# Fitting a two-helix minibinder to a DUF4276 family protein

The binder covers a mixed surface on a DUF4276 family protein from Eubacteriales. A short target helix offers alanine, methionine and threonine side chains, bordered by a polar strand and several positive charges, while other helices form an outlying patch.

Target sequence: MKNKYIQYYVEGETEVKLINVLKTELKVIRAGKVQKMNVVDNMFTDARLMTLRAGTIVVLVFDTDTGNVDTLNKNLEKLRKCSAISEIVTIPQNPNLEGELVYSCAIKSIRELLDSKSNEKFKSDIIRTTNLTSKLMRHDFDIKKFWSHDPPSLYKGIKNMADKIRLIG

Starting binder, 71 residues: NRRARRLREALDSAQILLADYIEALERTQGNTPSARRKRAFLRAAIAVQRPIVRQLRRLLRREERRGGHGQ

Structure prediction before any mutation:
């Protein structure tokens, strides 16, 4: 698979920030466009799908802590019918982005990553920080651990396909 | 300010989508019926999206003025 367009759809601004660091600064995932689209809460529109270039690999990053699988499945069906999409890559976060970060860094709670006042403050801190790369490295961030969980059983039939976008060298 | 942060995030997302519609319209060339239909659909999508971006800008400016005056 060569020089394909990659479109990431991610749940929130914290994923947008992190994925941009992972692809651009750390260079541990494949490069691509990143847009916010919560695929467990919202349906893709035809207009949005018309923006995709032919041969696009679509990467869906979503949390699994709500147990809402119906909208996700409807979105997957719609994407499978889109002729512009060459492959759909699903990346379940178990339970969510913060959980994946705690597991993949040498920390006990998410506030430790940025020395946040609280776990709740972490979300605004990550958006504002200019040194996320150095914080990840300081806390021994491990790309092989990040996004390495199988989804919960409620998400049966949806595979963790993160290996298709990791750049392990 | 949590409300201002949410409005900035919504505005950024709306602007990215608008840019994607415009880029897709620019890429859609030719005079086939399918190309003309796709351009018409994208123009309609742009027409809907521009007011959304403008409204989000207005709401964000209003929210930032409240924070600035409330000092």
């Amino acid at each position: 698979m060569k020089n394909k367009y990659i479109q990431y759809y991610v749940e929130g601004e914290t994923e947008v920030k992190l994925i941009n660091v992972l692809k651009t600064e750390l260079k541990v995932i494949r490069a691509g466009k990143v847009q916010k689209m919560n695929v467990v809460d919202n349906m893709f529109t035809d207009a949005r799908l018309m923006t995709l270039r032919a041969g696009t690999i679509v990467v869906l990053v979503f949390d699994t802590d709500t147990g809402n699988v119906d909208t996700l499945n409807k979105n997957l069906e719609k994407l499978r019918k889109c002729s512009a999409i060459s492959e759909i890559v699903t990346i379940p976060q178990n339970p969510n982005l913060e959980g994946e970060l705690v597991y993949s860094c040498a920390i006990k709670s998410i506030r430790e990553l940025l020395d946040s006042k609280s776990n709740e403050k972490f979300k605004s801190d990550i958006i504002r920080t200019t040194n996320l790369t150095s914080k990840l490295m300081r806390h021994d961030f491990d790309i092989k651990k990040f996004w390495s969980h199988d989804p919960p059983s409620l998400y049966k039939g949806i595979k963790n396909m993160a290996d298709k976008i990791r750049l392990i060298g | 300010n949590r409300r201002a942060r949410r409005l900035r995030e919504a505005l950024d997302s709306a602007q990215i989508l608008l840019a994607d519609y415009i880029e897709a319209l620019e890429r859609t060339q030719g005079n086939t019926p399918s190309a003309r239909r796709k351009r018409a659909f994208l123009r309609a999508a742009i027409a809907v999206q521009r007011p959304i971006v403008r409204q989000l800008r207005r709401l964000l400016r209003r929210e930032e003025r409240r924070g600035g005056h409330g000092q």

All structures and binding outcomes here are computed predictions, and none has been measured in an experiment. Each round makes one or more swaps in the parent, the best design up to that point.

## The start of helix 1 and the face of helix 2

Round 1 pairs R5N with K38T. The binder's Arg5, on helix 1, grazes target Ser124, and its Lys38, on helix 2, rests against target Met50. Predicted binding is improved, and both swaps carry forward. Asn5 lies against target Arg128, and Thr38 keeps the methionine contact. Binder Glu23 gains a salt bridge to target Arg53, while binder Ile16 eases off target Gln35. Removing a positive charge near Arg128 may help, but the two swaps cannot be separated.

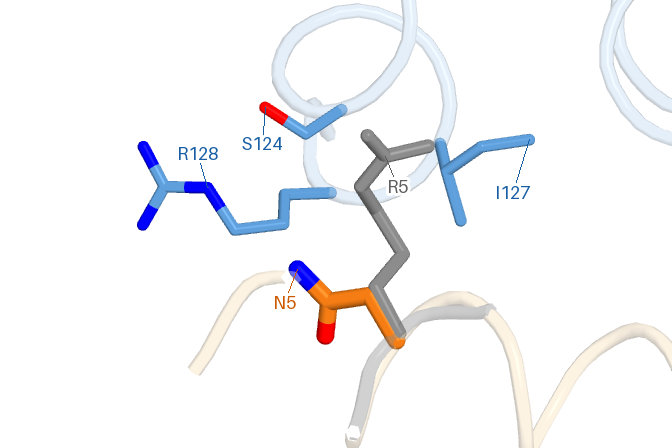
R5N beside target Ser124, Ile127 and Arg128, with the old binder laid onto the new pose, the old side chain gray, the new one orange and target residues blue. Dashes in these pictures mark polar contacts in a single prediction; only those that persist from model to model count as bonds in the text.

Round 2 makes N5Q and G70A. Asn5 touches target Arg128, whereas Gly70 has no lasting contact with the target. Predicted binding is essentially unchanged, so the parent stays. Gln5 only brushes target Ile127, Ala70 remains free, and binder Glu23 loses its bridge to target Arg53, apparently at little cost.

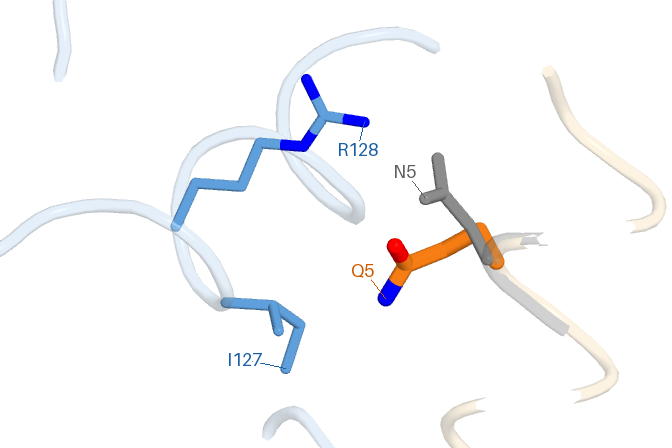
N5Q near target Ile127 and Arg128, with the old binder laid onto the new pose.

Round 3 tries L42I on helix 2, where the leucine skims target Ala47 and Met50. The variant comes out behind in the prediction and is dropped. Ile42 actually sits more firmly against Met50, so the contacts do not explain the loss.

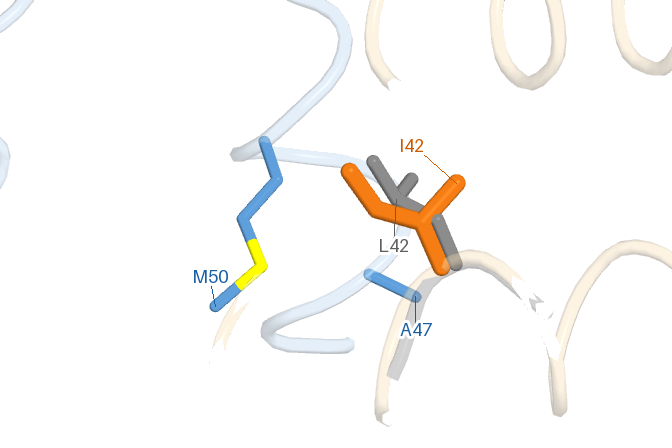
L42I beside target Ala47 and Met50.

Round 4 makes N5L, replacing the asparagine that lies against target Arg128. This design is expected to be a stronger binder and becomes the parent. Leu5 keeps that contact, binder Ser13 gains a hydrogen bond to target Glu13, and binder Leu42 settles onto target Met50. Arginine has a hydrocarbon stem beneath its charged tip, which leucine may match better than a polar amide does.

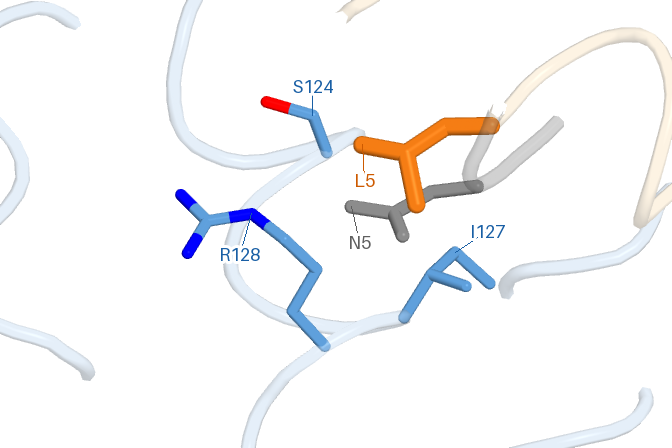
N5L among target Ser124, Ile127 and Arg128.

## The central patch and its charged border

Round 5 shortens an acidic side chain with E23D. Glu23 forms salt bridges to target Lys33 and Arg53. The swap is predicted to be tolerated, with no clear gain, and the parent stays. Asp23 reaches only Arg53, suggesting that one bridge suffices here.

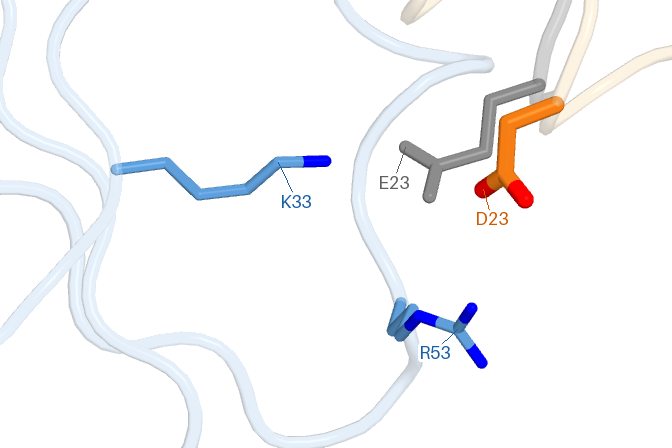
E23D with target Lys33 and Arg53.

Round 6 combines R6H and R37H, at two arginines that make no consistent contact with the target. The variant comes out level in the prediction and is not kept. His37 brushes target Met50, and binder Ser13 loses its hydrogen bond to target Glu13. Neither that bond nor the two arginines appear to contribute much.

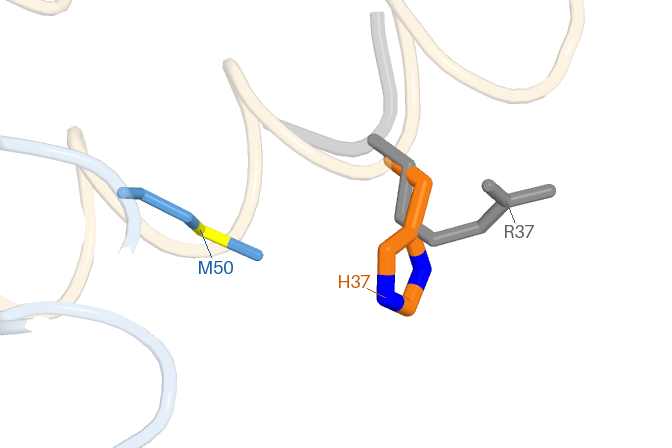
R37H near target Met50.

Round 7 makes I16Y, D20S and A24L. Ile16 lightly touches target Val34 and Gln35. Asp20 forms a salt bridge with target Lys33 and a hydrogen bond with Gln35, and both Asp20 and Ala24 lean on target Thr51. Predicted binding is sharply reduced, and the swaps are discarded. The binder can no longer be placed reliably, leaving no new contacts to read. Crowding by the larger side chains, lost polar contacts or both could be responsible.

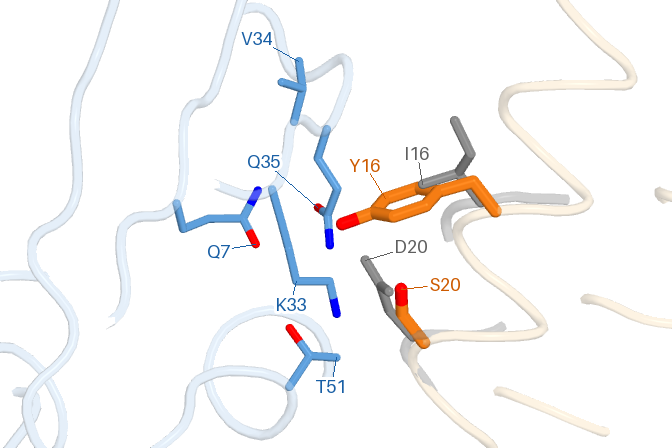
I16Y and D20S near target Lys33, Val34, Gln35 and Thr51, with the variant laid onto the earlier design's pose.

Round 8 tries L17F, where the leucine nestles against target Arg48. This is predicted to weaken binding greatly, so Leu17 stays. Phe17 touches both Arg48 and target Gln35, but three binder residues lose target partners: Ser13 parts from Glu13, Glu23 from Lys33, and Leu42 from Met50. Such scattered losses suggest that the rigid ring shifts how the whole binder sits.

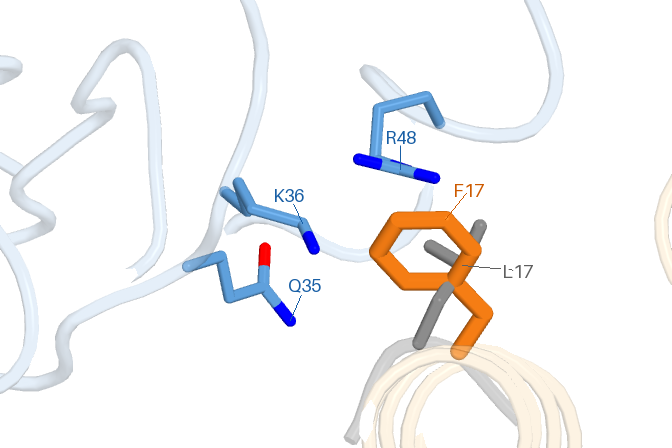
L17F beside target Gln35, Lys36 and Arg48.

Round 9 makes R27I. Arg27 donates a hydrogen bond to the backbone of target Thr51 and lies against target Arg53, despite their like charges. The variant comes out far behind in the prediction and is set aside. No dependable bound arrangement emerges. Isoleucine has neither arginine's reach nor its side-chain hydrogen bond donors, which probably matters more than any relief of charge repulsion.

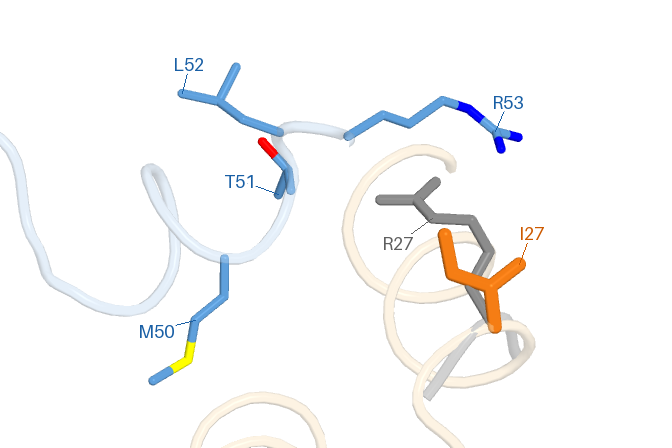
R27I near target Met50, Thr51, Leu52 and Arg53, with the variant laid onto the earlier design's pose.

Round 10 makes L17A, trimming the leucine that meets target Arg48. The design is expected to be a much weaker binder and is dropped. Its position on the target is uncertain. Since both a larger and a smaller side chain fare badly, this site seems to need leucine's particular size and shape.

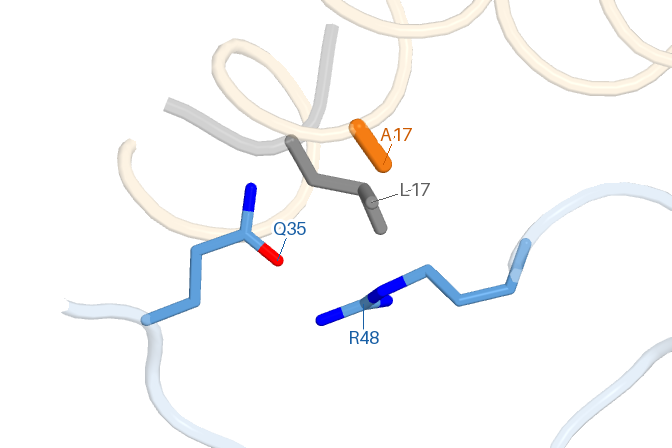
L17A with target Gln35 and Arg48.

## The outlying patch and the methionine surface

Round 11 combines R2E, E9F and E23D. Arg2 has no regular partner, Glu9 rests on target Glu13 and Ile127, and Glu23 bridges target Lys33 and Arg53. The combination is predicted to be advantageous, and all three swaps enter the parent. Glu2 lies against target Ser124 and hydrogen bonds to it, Phe9 covers Glu13 and Ile127, and Asp23 keeps only the Arg53 bridge. Binder Ser13 loses its hydrogen bond to Glu13.

Because E23D alone makes little difference, the gain probably involves one or both of the other swaps. Glu2 adds a polar contact, while Phe9 replaces an acid facing another acid with a broad nonpolar surface.

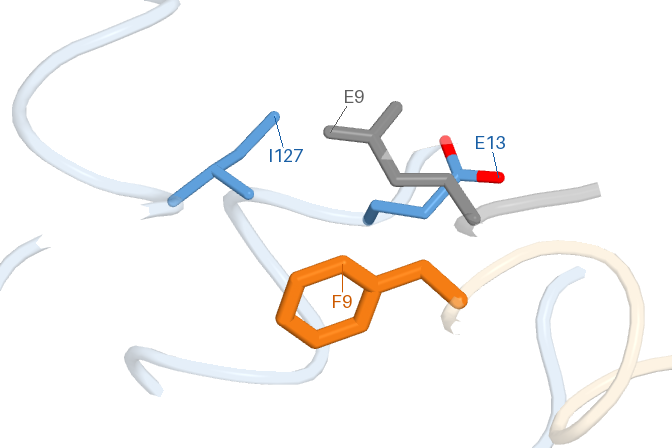
E9F beside target Glu13 and Ile127.

Round 12 tries F41V on helix 2, where the phenylalanine lies against target Met50. The swap is predicted to strengthen binding and is kept. Val41 touches target Ala47 as well as Met50, so the smaller side chain may let the helices fit together more closely.

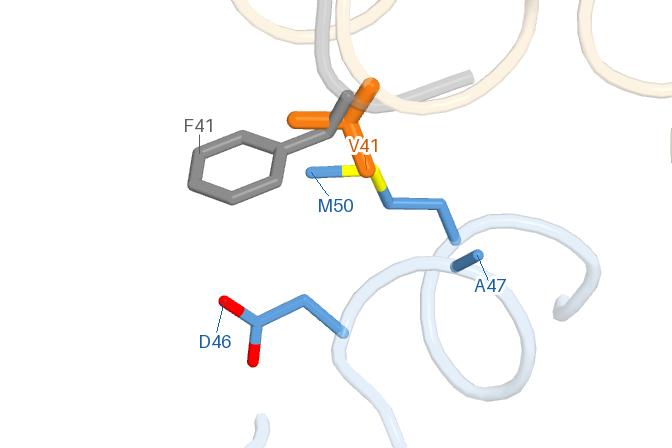
F41V with target Asp46, Ala47 and Met50.

## Around the target's Thr51

Round 13 applies R27I to the current parent, whose Arg27 still bonds to the backbone of target Thr51 and rests on target Arg53. The swap is predicted to be severely damaging, and the parent stays. Once again the binder finds no reliable placement, suggesting that the gains elsewhere cannot replace this anchor.

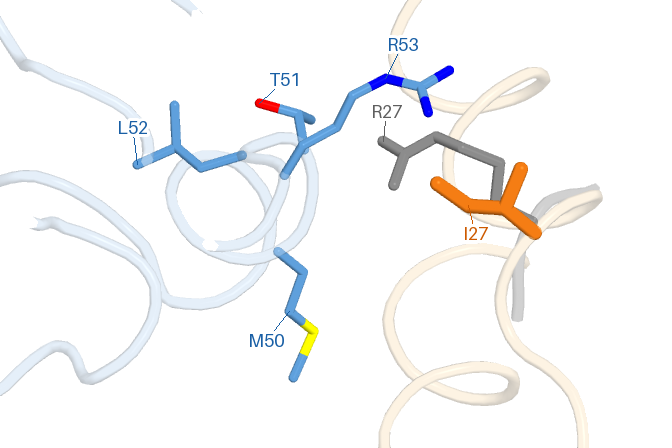
R27I beside target Met50, Thr51, Leu52 and Arg53, with the variant laid onto the earlier design's pose.

Round 14 makes E2R and Y21W. Glu2 hydrogen bonds to target Ser124, and Tyr21 covers target Ala47 and Thr51. Predicted binding is reduced, and neither swap is kept. Arg2 loses the hydrogen bond and brings a positive charge near target Arg128. Trp21 keeps the tyrosine's contacts and adds a hydrogen bond to the Ala47 backbone, but binder Ala24 loses touch with Thr51. Repulsion, the bulkier ring or both may outweigh the new bond.

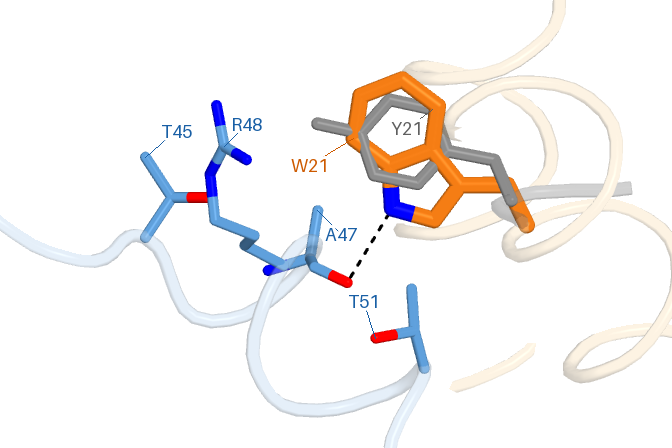
Y21W among target Thr45, Ala47, Arg48 and Thr51.

Round 15 pairs A24W with R27I. Ala24 touches target Thr51, while Arg27 engages that residue's backbone and target Arg53. The pair comes out far behind in the prediction and is discarded. Trp24 takes over the backbone hydrogen bond and lies against both target residues, while Ile27 has no stable partner. Binder Val41 gains a contact with target Asp46, but binder Asp23 loses its bridge to Arg53. Recreating arginine's contacts from a nearby position is apparently not enough.

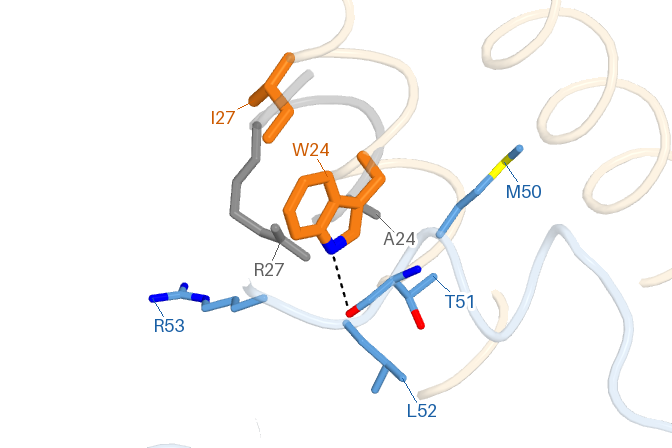
A24W and R27I with target Met50, Thr51, Leu52 and Arg53.

Round 16 makes D20A and L42V. Asp20 engages target Lys33, Gln35 and Thr51, and Leu42 rests on target Met50. Predicted binding is about the same, and the parent stays. Ala20 retains only the Thr51 contact, and Val42 still meets Met50. Unless the swaps offset each other, the salt bridge and hydrogen bond of Asp20 add little, so their loss alone is unlikely to explain round 7.

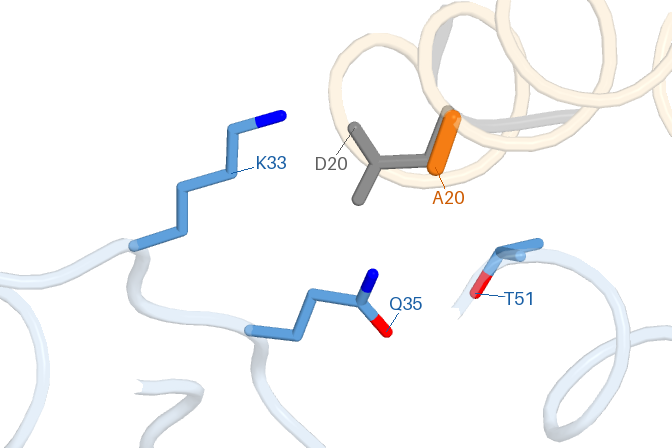
D20A beside target Lys33, Gln35 and Thr51.

## The whole interface

The best design is the one from round 12, carrying R2E, R5L, E9F, E23D, K38T and F41V. It is expected to be a much stronger binder than the start, and its interface is modelled with confidence.

Final binder: NERALRLRFALDSAQILLADYIDALERTQGNTPSARRTRAVLRAAIAVQRPIVRQLRRLLRREERRGGHGQ

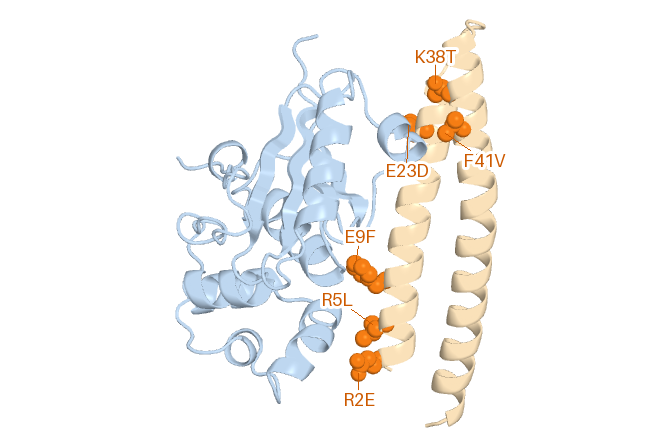
The final complex, with the target pale blue, the binder pale orange and side chains that differ from the start as orange spheres.

The predictions favor a binder anchored by two residues on helix 1: a medium-sized aliphatic Leu17 against target Arg48, and a long, hydrogen-bonding Arg27 reaching the backbone of target Thr51. Between them, the binder's aromatic Tyr21 and small Ala24 cover Thr51, though neither is tested alone. Either acid serves at binder position 23, opposite target Arg53, and the polar contacts of binder Asp20 appear dispensable.

On helix 2, the predictions favor compact Val41 over phenylalanine against target Ala47 and Met50, flanked by binder Thr38 and Leu42. At the outlying patch they favor nonpolar Leu5 against target Arg128, with shared evidence for Glu2 at target Ser124 and Phe9 at target Glu13.

The changes to avoid, by these predictions, are phenylalanine or alanine at binder position 17 and isoleucine at 27 or, less severely, 42. Extra bulk at 16, 21 or 24 and a positive charge at 2 are also suspect, although that evidence comes only from combined swaps.